# Reshaping a nanobody against a HicB antitoxin

The target is a type II toxin-antitoxin system HicB family antitoxin from Lactobacillaceae.

Target sequence: MKQDIVTYPVILTEYNDELGHYYVVTSPNIKGLVTDGETITEALFNVKDAIATMLIGIKYPKVQDPRKWRLEKDQQTSWVTVNMTK

Starting nanobody, numbered sequentially along its chain: QVQLQESGGGLVQAGGSLRLSCAASGSISSIRFMGWYRQAPGKEREFVATIYGPDITFYADSVKGRFTISRDNAKNTVYLQMNSLKPEDTAVYYCAVGKHRYYPFDDKADYWGQGTQVTVSS

Predicted starting complex, target first:
């Protein structure tokens, strides 16, 4: 079985508003990627499934350098490793 | 449990504008996305627009630049401003809400409204 492992940088945005305390995960590297979680751990767990689903059947986007991204105050980056192996 | 009430539909001439509203009530603290979908007669329901949190938005290509989604989290209300309407926009428009959406373009929301008719005459 050949491994198919990809790693992409993502942005977590922290919210504390009328909807509660939560994080939304997006990425300039993967257009349309979005999920959320009530904790960073949950949000990053959810985003692995989202990335796997979005990359099925397409050419994997070139990995970008998140140090070049302009972040707002409530944003942070993280690297997410996804196992695409069937 | 979440109840959704759409309003703002109607008949409008091509080139005109409408603003749809959808108010959510009930157990609303878990709602992270709100969105709009539409279904024309004889067609499958299709994605129109979604908003995650206060300001993360996605649009179908067919409506980009003409439609704007927004929400008022204090009122638990999502809006769809529809400008430059075309006869092809004629459909029943459904409000949809939920938590956790991995792909904004599918129709797997947790709760759906009853729909509001939008008819665009030529």
């Amino acid at each position: 079985m050949k491994q198919d492992i990809v790693t992409y940088p993502v942005i977590l945005t922290e919210y504390n508003d009328e909807l509660g305390h939560y994080y939304v995960v997006t990425s300039p590297n993967i257009k349309g990627l979005v999920t959320d979680g009530e904790t960073i751990t949950e949000a990053l767990f959810n985003v692995k499934d989202a990335i796997a689903t979005m990359l099925i059947g397409i050419k994997y986007p070139k990995v970008q350098d998140p140090r070049k991204w302009r972040l707002e105050k409530d944003q942070q980056t993280s690297w997410v490793t996804v196992n695409m192996t069937k | 449990q979440v109840q959704l009430q759409e309003s703002g539909g109607g008949l409008v001439q091509a080139g005109g504008s409408l603003r749809l509203s959808c108010a959510a009530s009930g157990s609303i603290s878990s709602i992270r996305f709100m969105g709009w979908y539409r279904q024309a007669p004889g067609k499958e329901r299709e994605f129109v627009a979604t908003i995650y949190g206060p300001d993360i938005t996605f649009y179908a290509d067919s409506v980009k630049g003409r439609f704007t989604i927004s929400r008022d989290n204090a009122k638990n209300t999502v809006y769809l401003q529809m400008n430059s309407l075309k006869p092809e926009d004629t459909a029943v428009y459904y409000c949809a809400v939920g938590k956790h959406r991995y792909y904004p373009f599918d129709d797997k929301a947790d709760y759906w409204g009853q729909g509001t008719q939008v008819t665009v005459s030529s």

All structures and binding effects described here are computed, not measured.

## Trial 1: D55N + Y103N + P104V

Does D55N + Y103N + P104V compromise the starting nanobody's predicted binding? No, it strengthens predicted binding, and this variant becomes the template, the design that further swaps build on and are compared with.

Unlike proline, valine has a backbone NH to donate, which may explain V104's new backbone hydrogen bond with target G32. Binder Y102 gains one with target V34, and binder F105 settles against target K31 and G32. The new asparagines preserve contact with target Y15 and M54.

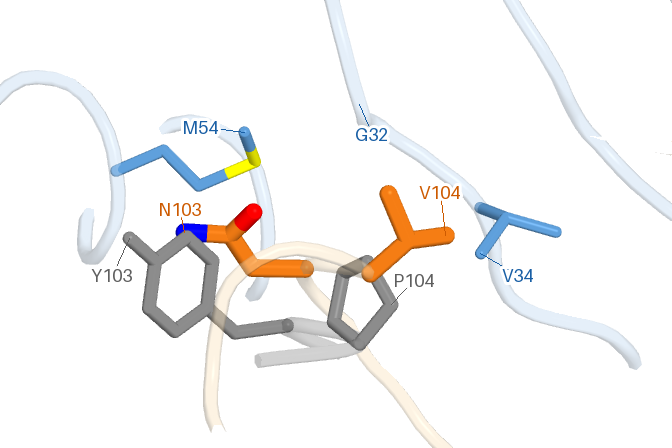
P104V and Y103N beside target G32, V34 and M54, with old side chains gray, new ones orange and target residues blue. Dashes in these pictures mark polar contacts in a single prediction; the text follows the consensus of the predictions, so the two can differ.

## Trial 2: H100K + Y102L + F105Y

Good or bad for binding: H100K + Y102L + F105Y? Bad, the prediction says, so the template stays.

Binder position 100 loses its hydrogen bond to target D36, 102 leaves target A50, and 105 leaves target K31. Binder K64 also ends up near that lysine, where like charges may repel.

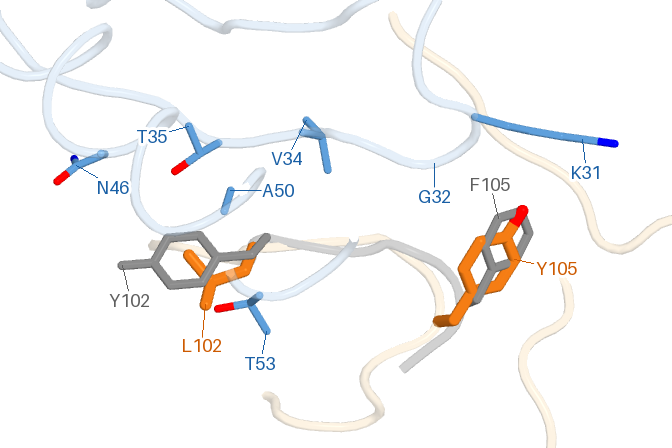
Y102L and F105Y near target K31, G32, V34 and A50.

## Trial 3: Y52I + I56V + V104I

In short, what is the expected effect of Y52I + I56V + V104I? It is expected to diminish binding greatly.

The smaller binder residues at 52 and 56 both lose target V24, and the hydrogen bond to target Y15 and salt bridge to target K31 disappear. These side chains may be too short to cover the target's strands.

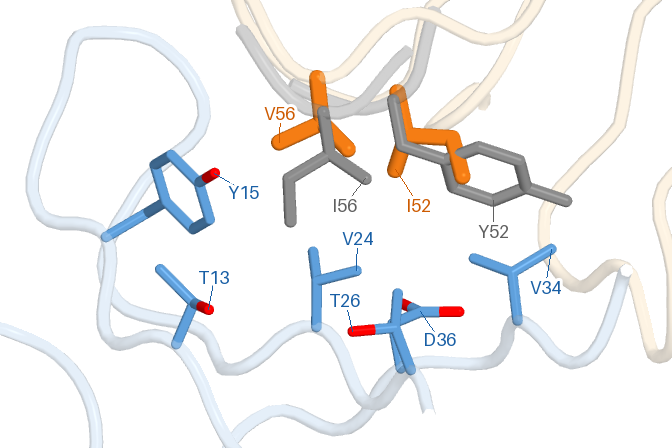
I56V and Y52I near target Y15, V24, T26 and V34.

## Trial 4: N55I + K99Y + N103R

Is weaker binding expected from N55I + K99Y + N103R? Yes, far weaker binding is predicted.

Isoleucine's side chain cannot reproduce binder N55's hydrogen bond to target Y15. However, the variant cannot be placed reliably on the target, so contacts cannot establish the cause.

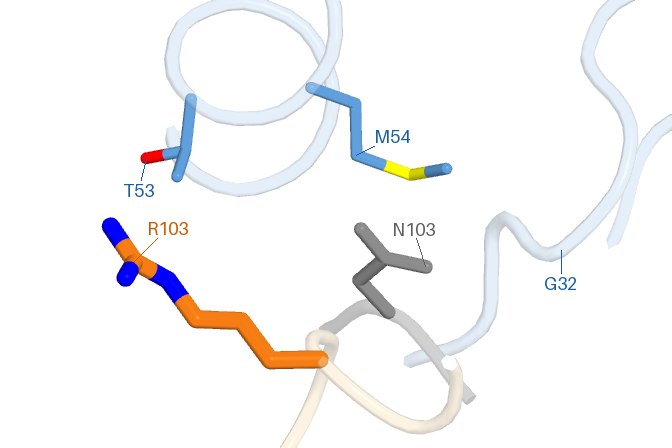
N103R near target G32, T53 and M54.

## Trial 5: I31S + I56G + R101Q

Is modelled binding compromised by I31S + I56G + R101Q? No, predicted binding is about the same, and the template is unchanged.

Glycine gives up binder I56's packing against target Y15, V24 and T26, and hydrogen bonds to target Y15 and V34 vanish. Gains may compensate: binder Q101 makes a backbone hydrogen bond to target T35, and binder F33 meets target V34 and D36.

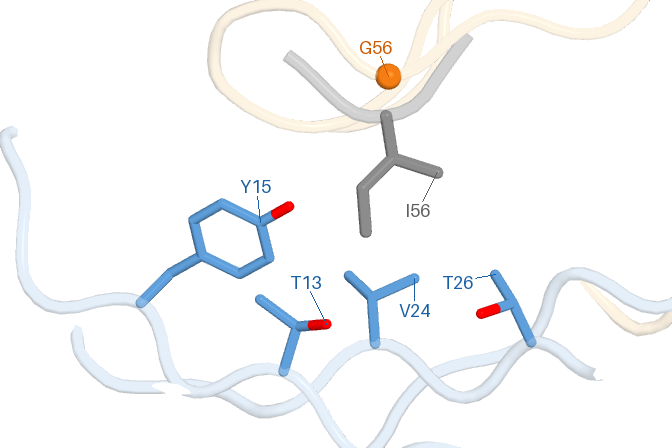
I56G near target Y15, V24 and T26.

## Trial 6: Y52W + F58I + F105P

Is Y52W + F58I + F105P good or bad for binding? It is predicted to be very bad.

Binder W52 trades target V24 for T35, while binder P105 loses target K31 and only grazes G32. The backbone hydrogen bonds to target G32 and V34 break, perhaps because proline constrains the binder's CDR3 loop or bulky tryptophan displaces it.

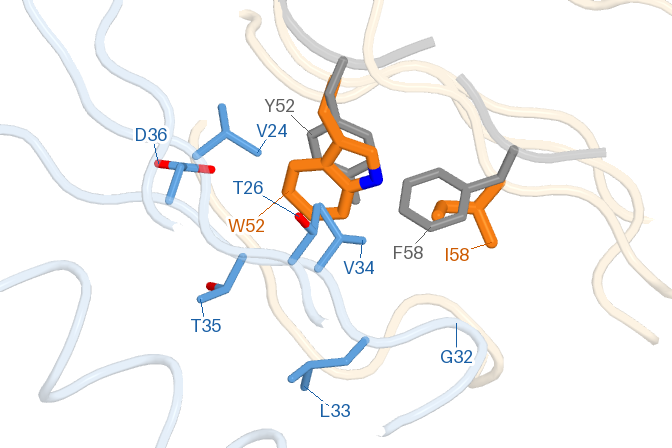
Y52W and F58I near target V24, G32, V34 and T35.

## Trial 7: R32K + G53R + Y102G

What should we expect from R32K + G53R + Y102G? Enhanced binding is expected, and this becomes the template.

Binder R53 reaches target L19 and Y22, which glycine hardly touched, and joins binder K32 in salt bridging to target D36. Binder G102 sheds the ring's packing but keeps its backbone bond with target V34. The added charge pairing plausibly helps outweigh lost polar contacts, including those to target Y15 and K31.

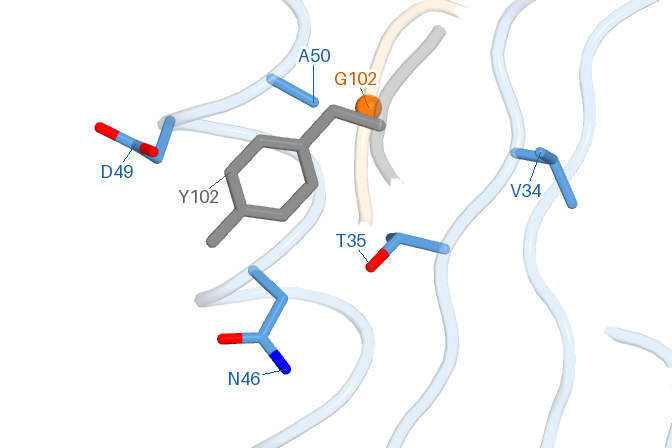
Y102G near target V34, T35 and A50.

## Trial 8: P54V + V104H + F105Y

Is the P54V + V104H + F105Y variant expected to bind less well than the template? Yes, much weaker binding is predicted.

No dependable binding arrangement emerges. In the template, binder P54 rests on target Y15, and binder V104 and F105 on target G32, so either patch could be disturbed.

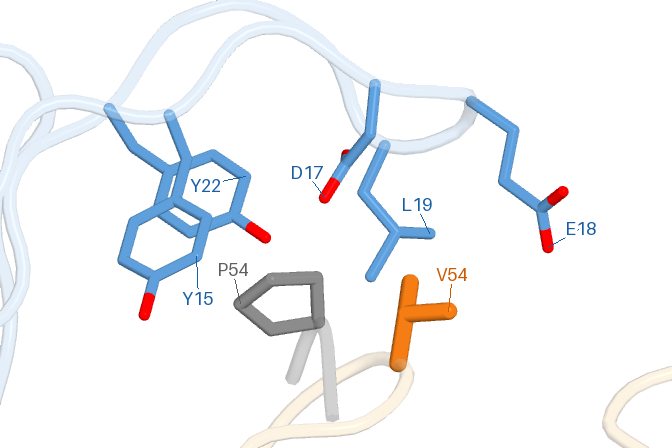
P54V near target Y15, L19 and Y22.

## Trial 9: I56T + R101G + K108D

Does I56T + R101G + K108D compromise predicted binding? No, modelled binding strengthens, and these swaps enter the template.

Binder T56 only brushes target V24, where isoleucine packed, but binder N55 regains its hydrogen bond to target Y15. Binder P54 takes over from R53 against target Y22. Binder positions 101 and 108 make little or no contact before or after, so contacts explain the gain only partly.

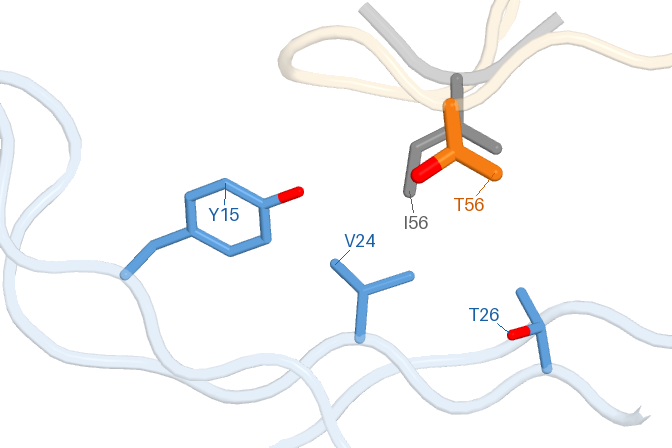
I56T near target Y15, V24 and T26.

## Trial 10: Y52W + P54V + T56S

Good or bad for binding: Y52W + P54V + T56S? Very bad, by prediction.

The modelled complex is too uncertain to read. The template's Y52 lies across target V24, V34 and T35 and hydrogen bonds to D36, a fit that tryptophan may not match.

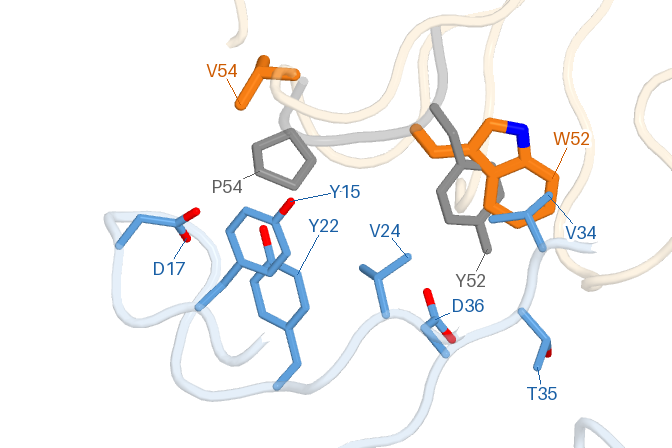
Y52W and P54V near target Y15, Y22, V34 and D36.

## Trial 11: Y52F + P54L + F105Y

Briefly, what would Y52F + P54L + F105Y do to binding? It is expected to diminish it sharply.

The swaps remove the hydroxyl that bonds to target D36 and the rigid proline against target Y15 and Y22. Either could matter, but there is no trustworthy structure to check.

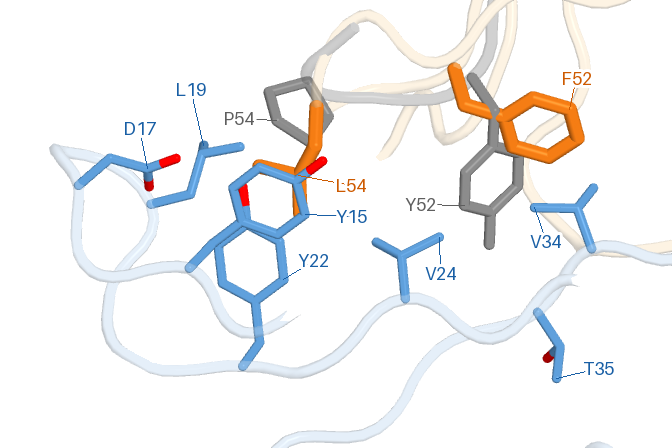
Y52F and P54L, laid onto the template's pose, near target Y15, Y22, V24 and V34.

## Trial 12: Y52F + T56V + G102N

Would weaker binding be expected with Y52F + T56V + G102N? Yes, a large drop is predicted.

Binder F52 keeps tyrosine's packing but lacks its hydrogen bond to target D36, and binder N55 loses its bond to target Y15. New packing between binder N102 and target A50 apparently cannot compensate.

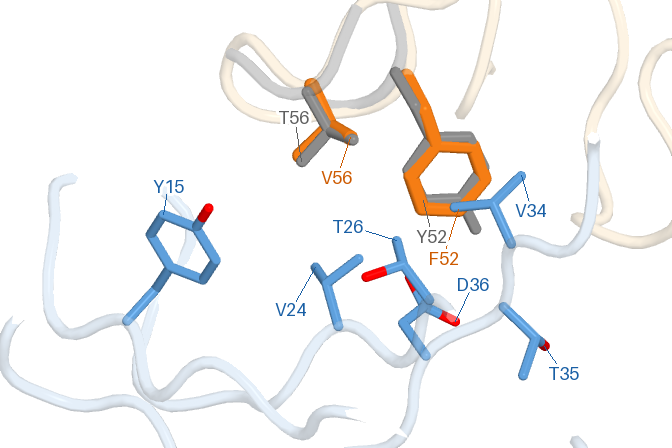
Y52F and T56V near target Y15, V24 and D36.

## Trial 13: Y52F + T56I + N103R

Does modelled binding suffer with Y52F + T56I + N103R? Yes, predicted binding is severely compromised.

Binder I56 restores packing against target V24, and binder position 103 moves from target M54 to T53. The same hydrogen bonds to target D36 and Y15 disappear again, suggesting that packing cannot replace them, though Y52F is never tested alone.

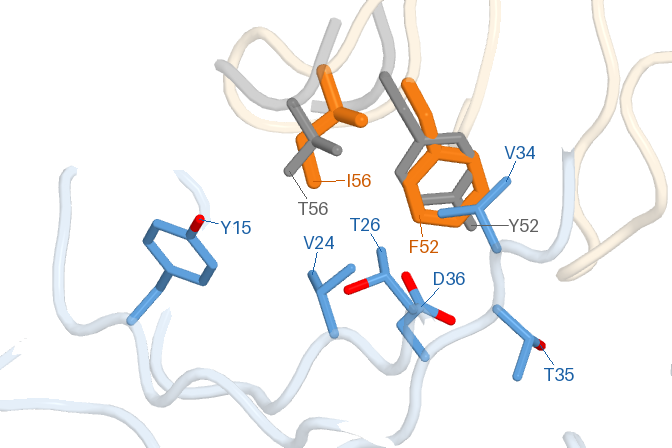
Y52F and T56I near target Y15, V24 and D36.

## Trial 14: Y52W + N55S + G101S

Is Y52W + N55S + G101S good or bad for binding? The computed answer is very bad.

The binder's placement is unresolved, leaving only inference: tryptophan lacks the hydroxyl that meets target D36, and binder S55 may be too short to reach target Y15.

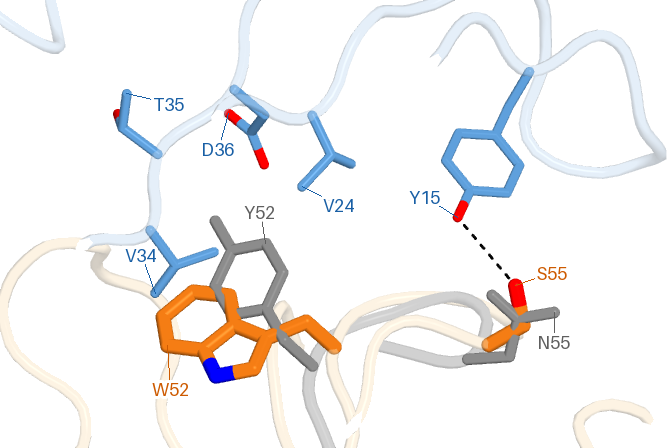
Y52W and N55S near target Y15, V34 and D36.

## Trial 15: K32D + Y52L + P54G

What is the expected effect of K32D + Y52L + P54G? Binding is expected to fall steeply.

No convincing complex is predicted. Aspartate at binder position 32 could repel target D36, which lysine attracted, while the other swaps remove rings that lay against the target.

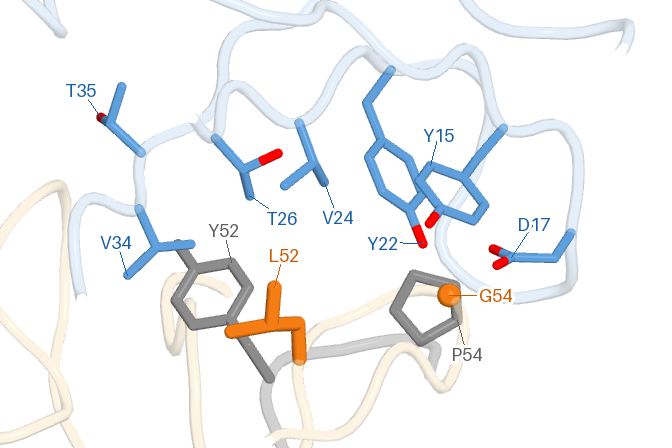
Y52L and P54G near target Y15, Y22, V24 and V34.

## Trial 16: P54F + F58V + N103Y

Would the P54F + F58V + N103Y variant be expected to bind less well than the template? Yes, far weaker binding is predicted.

The binder shifts, with its F54 leaving target Y15 for L19, Y22 and D36, and its V58 losing target G32. New polar contacts form, but binder K32 loses its salt bridge to target D36, and binder Y52 leaves target V24. The larger ring at 54 may force this rearrangement.

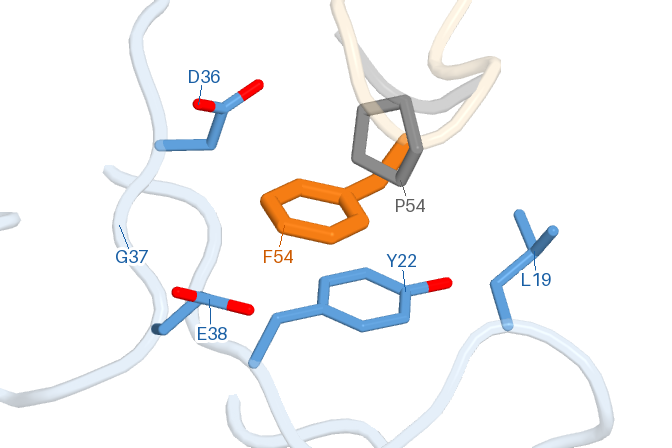
P54F, with the old binder laid onto the new pose, near target L19, Y22 and D36.

## What this target wants from a binder

The best design comes from trial 9 and also carries the swaps of trials 1 and 7. It is predicted to bind far better than the start, with a confidently modelled interface.

Final sequence: QVQLQESGGGLVQAGGSLRLSCAASGSISSIKFMGWYRQAPGKEREFVATIYRPNTTFYADSVKGRFTISRDNAKNTVYLQMNSLKPEDTAVYYCAVGKHGGNVFDDDADYWGQGTQVTVSS

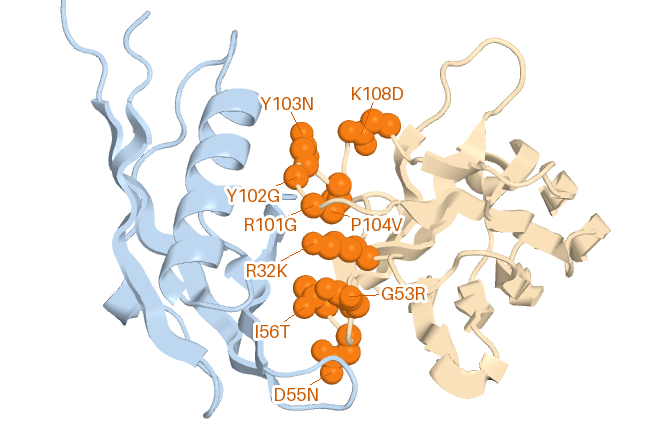
The final complex, with the target pale blue, the binder pale orange and side chains that differ from the start as orange spheres.

Because swaps come in groups, preferences at single positions are inferences. Around target D36, the predictions favor positive side chains at binder positions 32 and 53. They favor tyrosine at 52, whose ring covers target V24, V34 and T35 while its hydroxyl can bond to D36. Nearby, they favor the binder's compact P54 against target Y15 and Y22, hydrogen-bonding N55 at target Y15, and aromatic F58 over target G32 and V34.

In CDR3, they favor backbone pairing of binder G102 and V104 with target V34 and G32, supported by binder N103 against target M54 and binder F105 against target K31 and G32. They argue against replacing binder Y52, P54 or F105, since every variant that does so fares worse, and suggest avoiding negative charge beside target D36.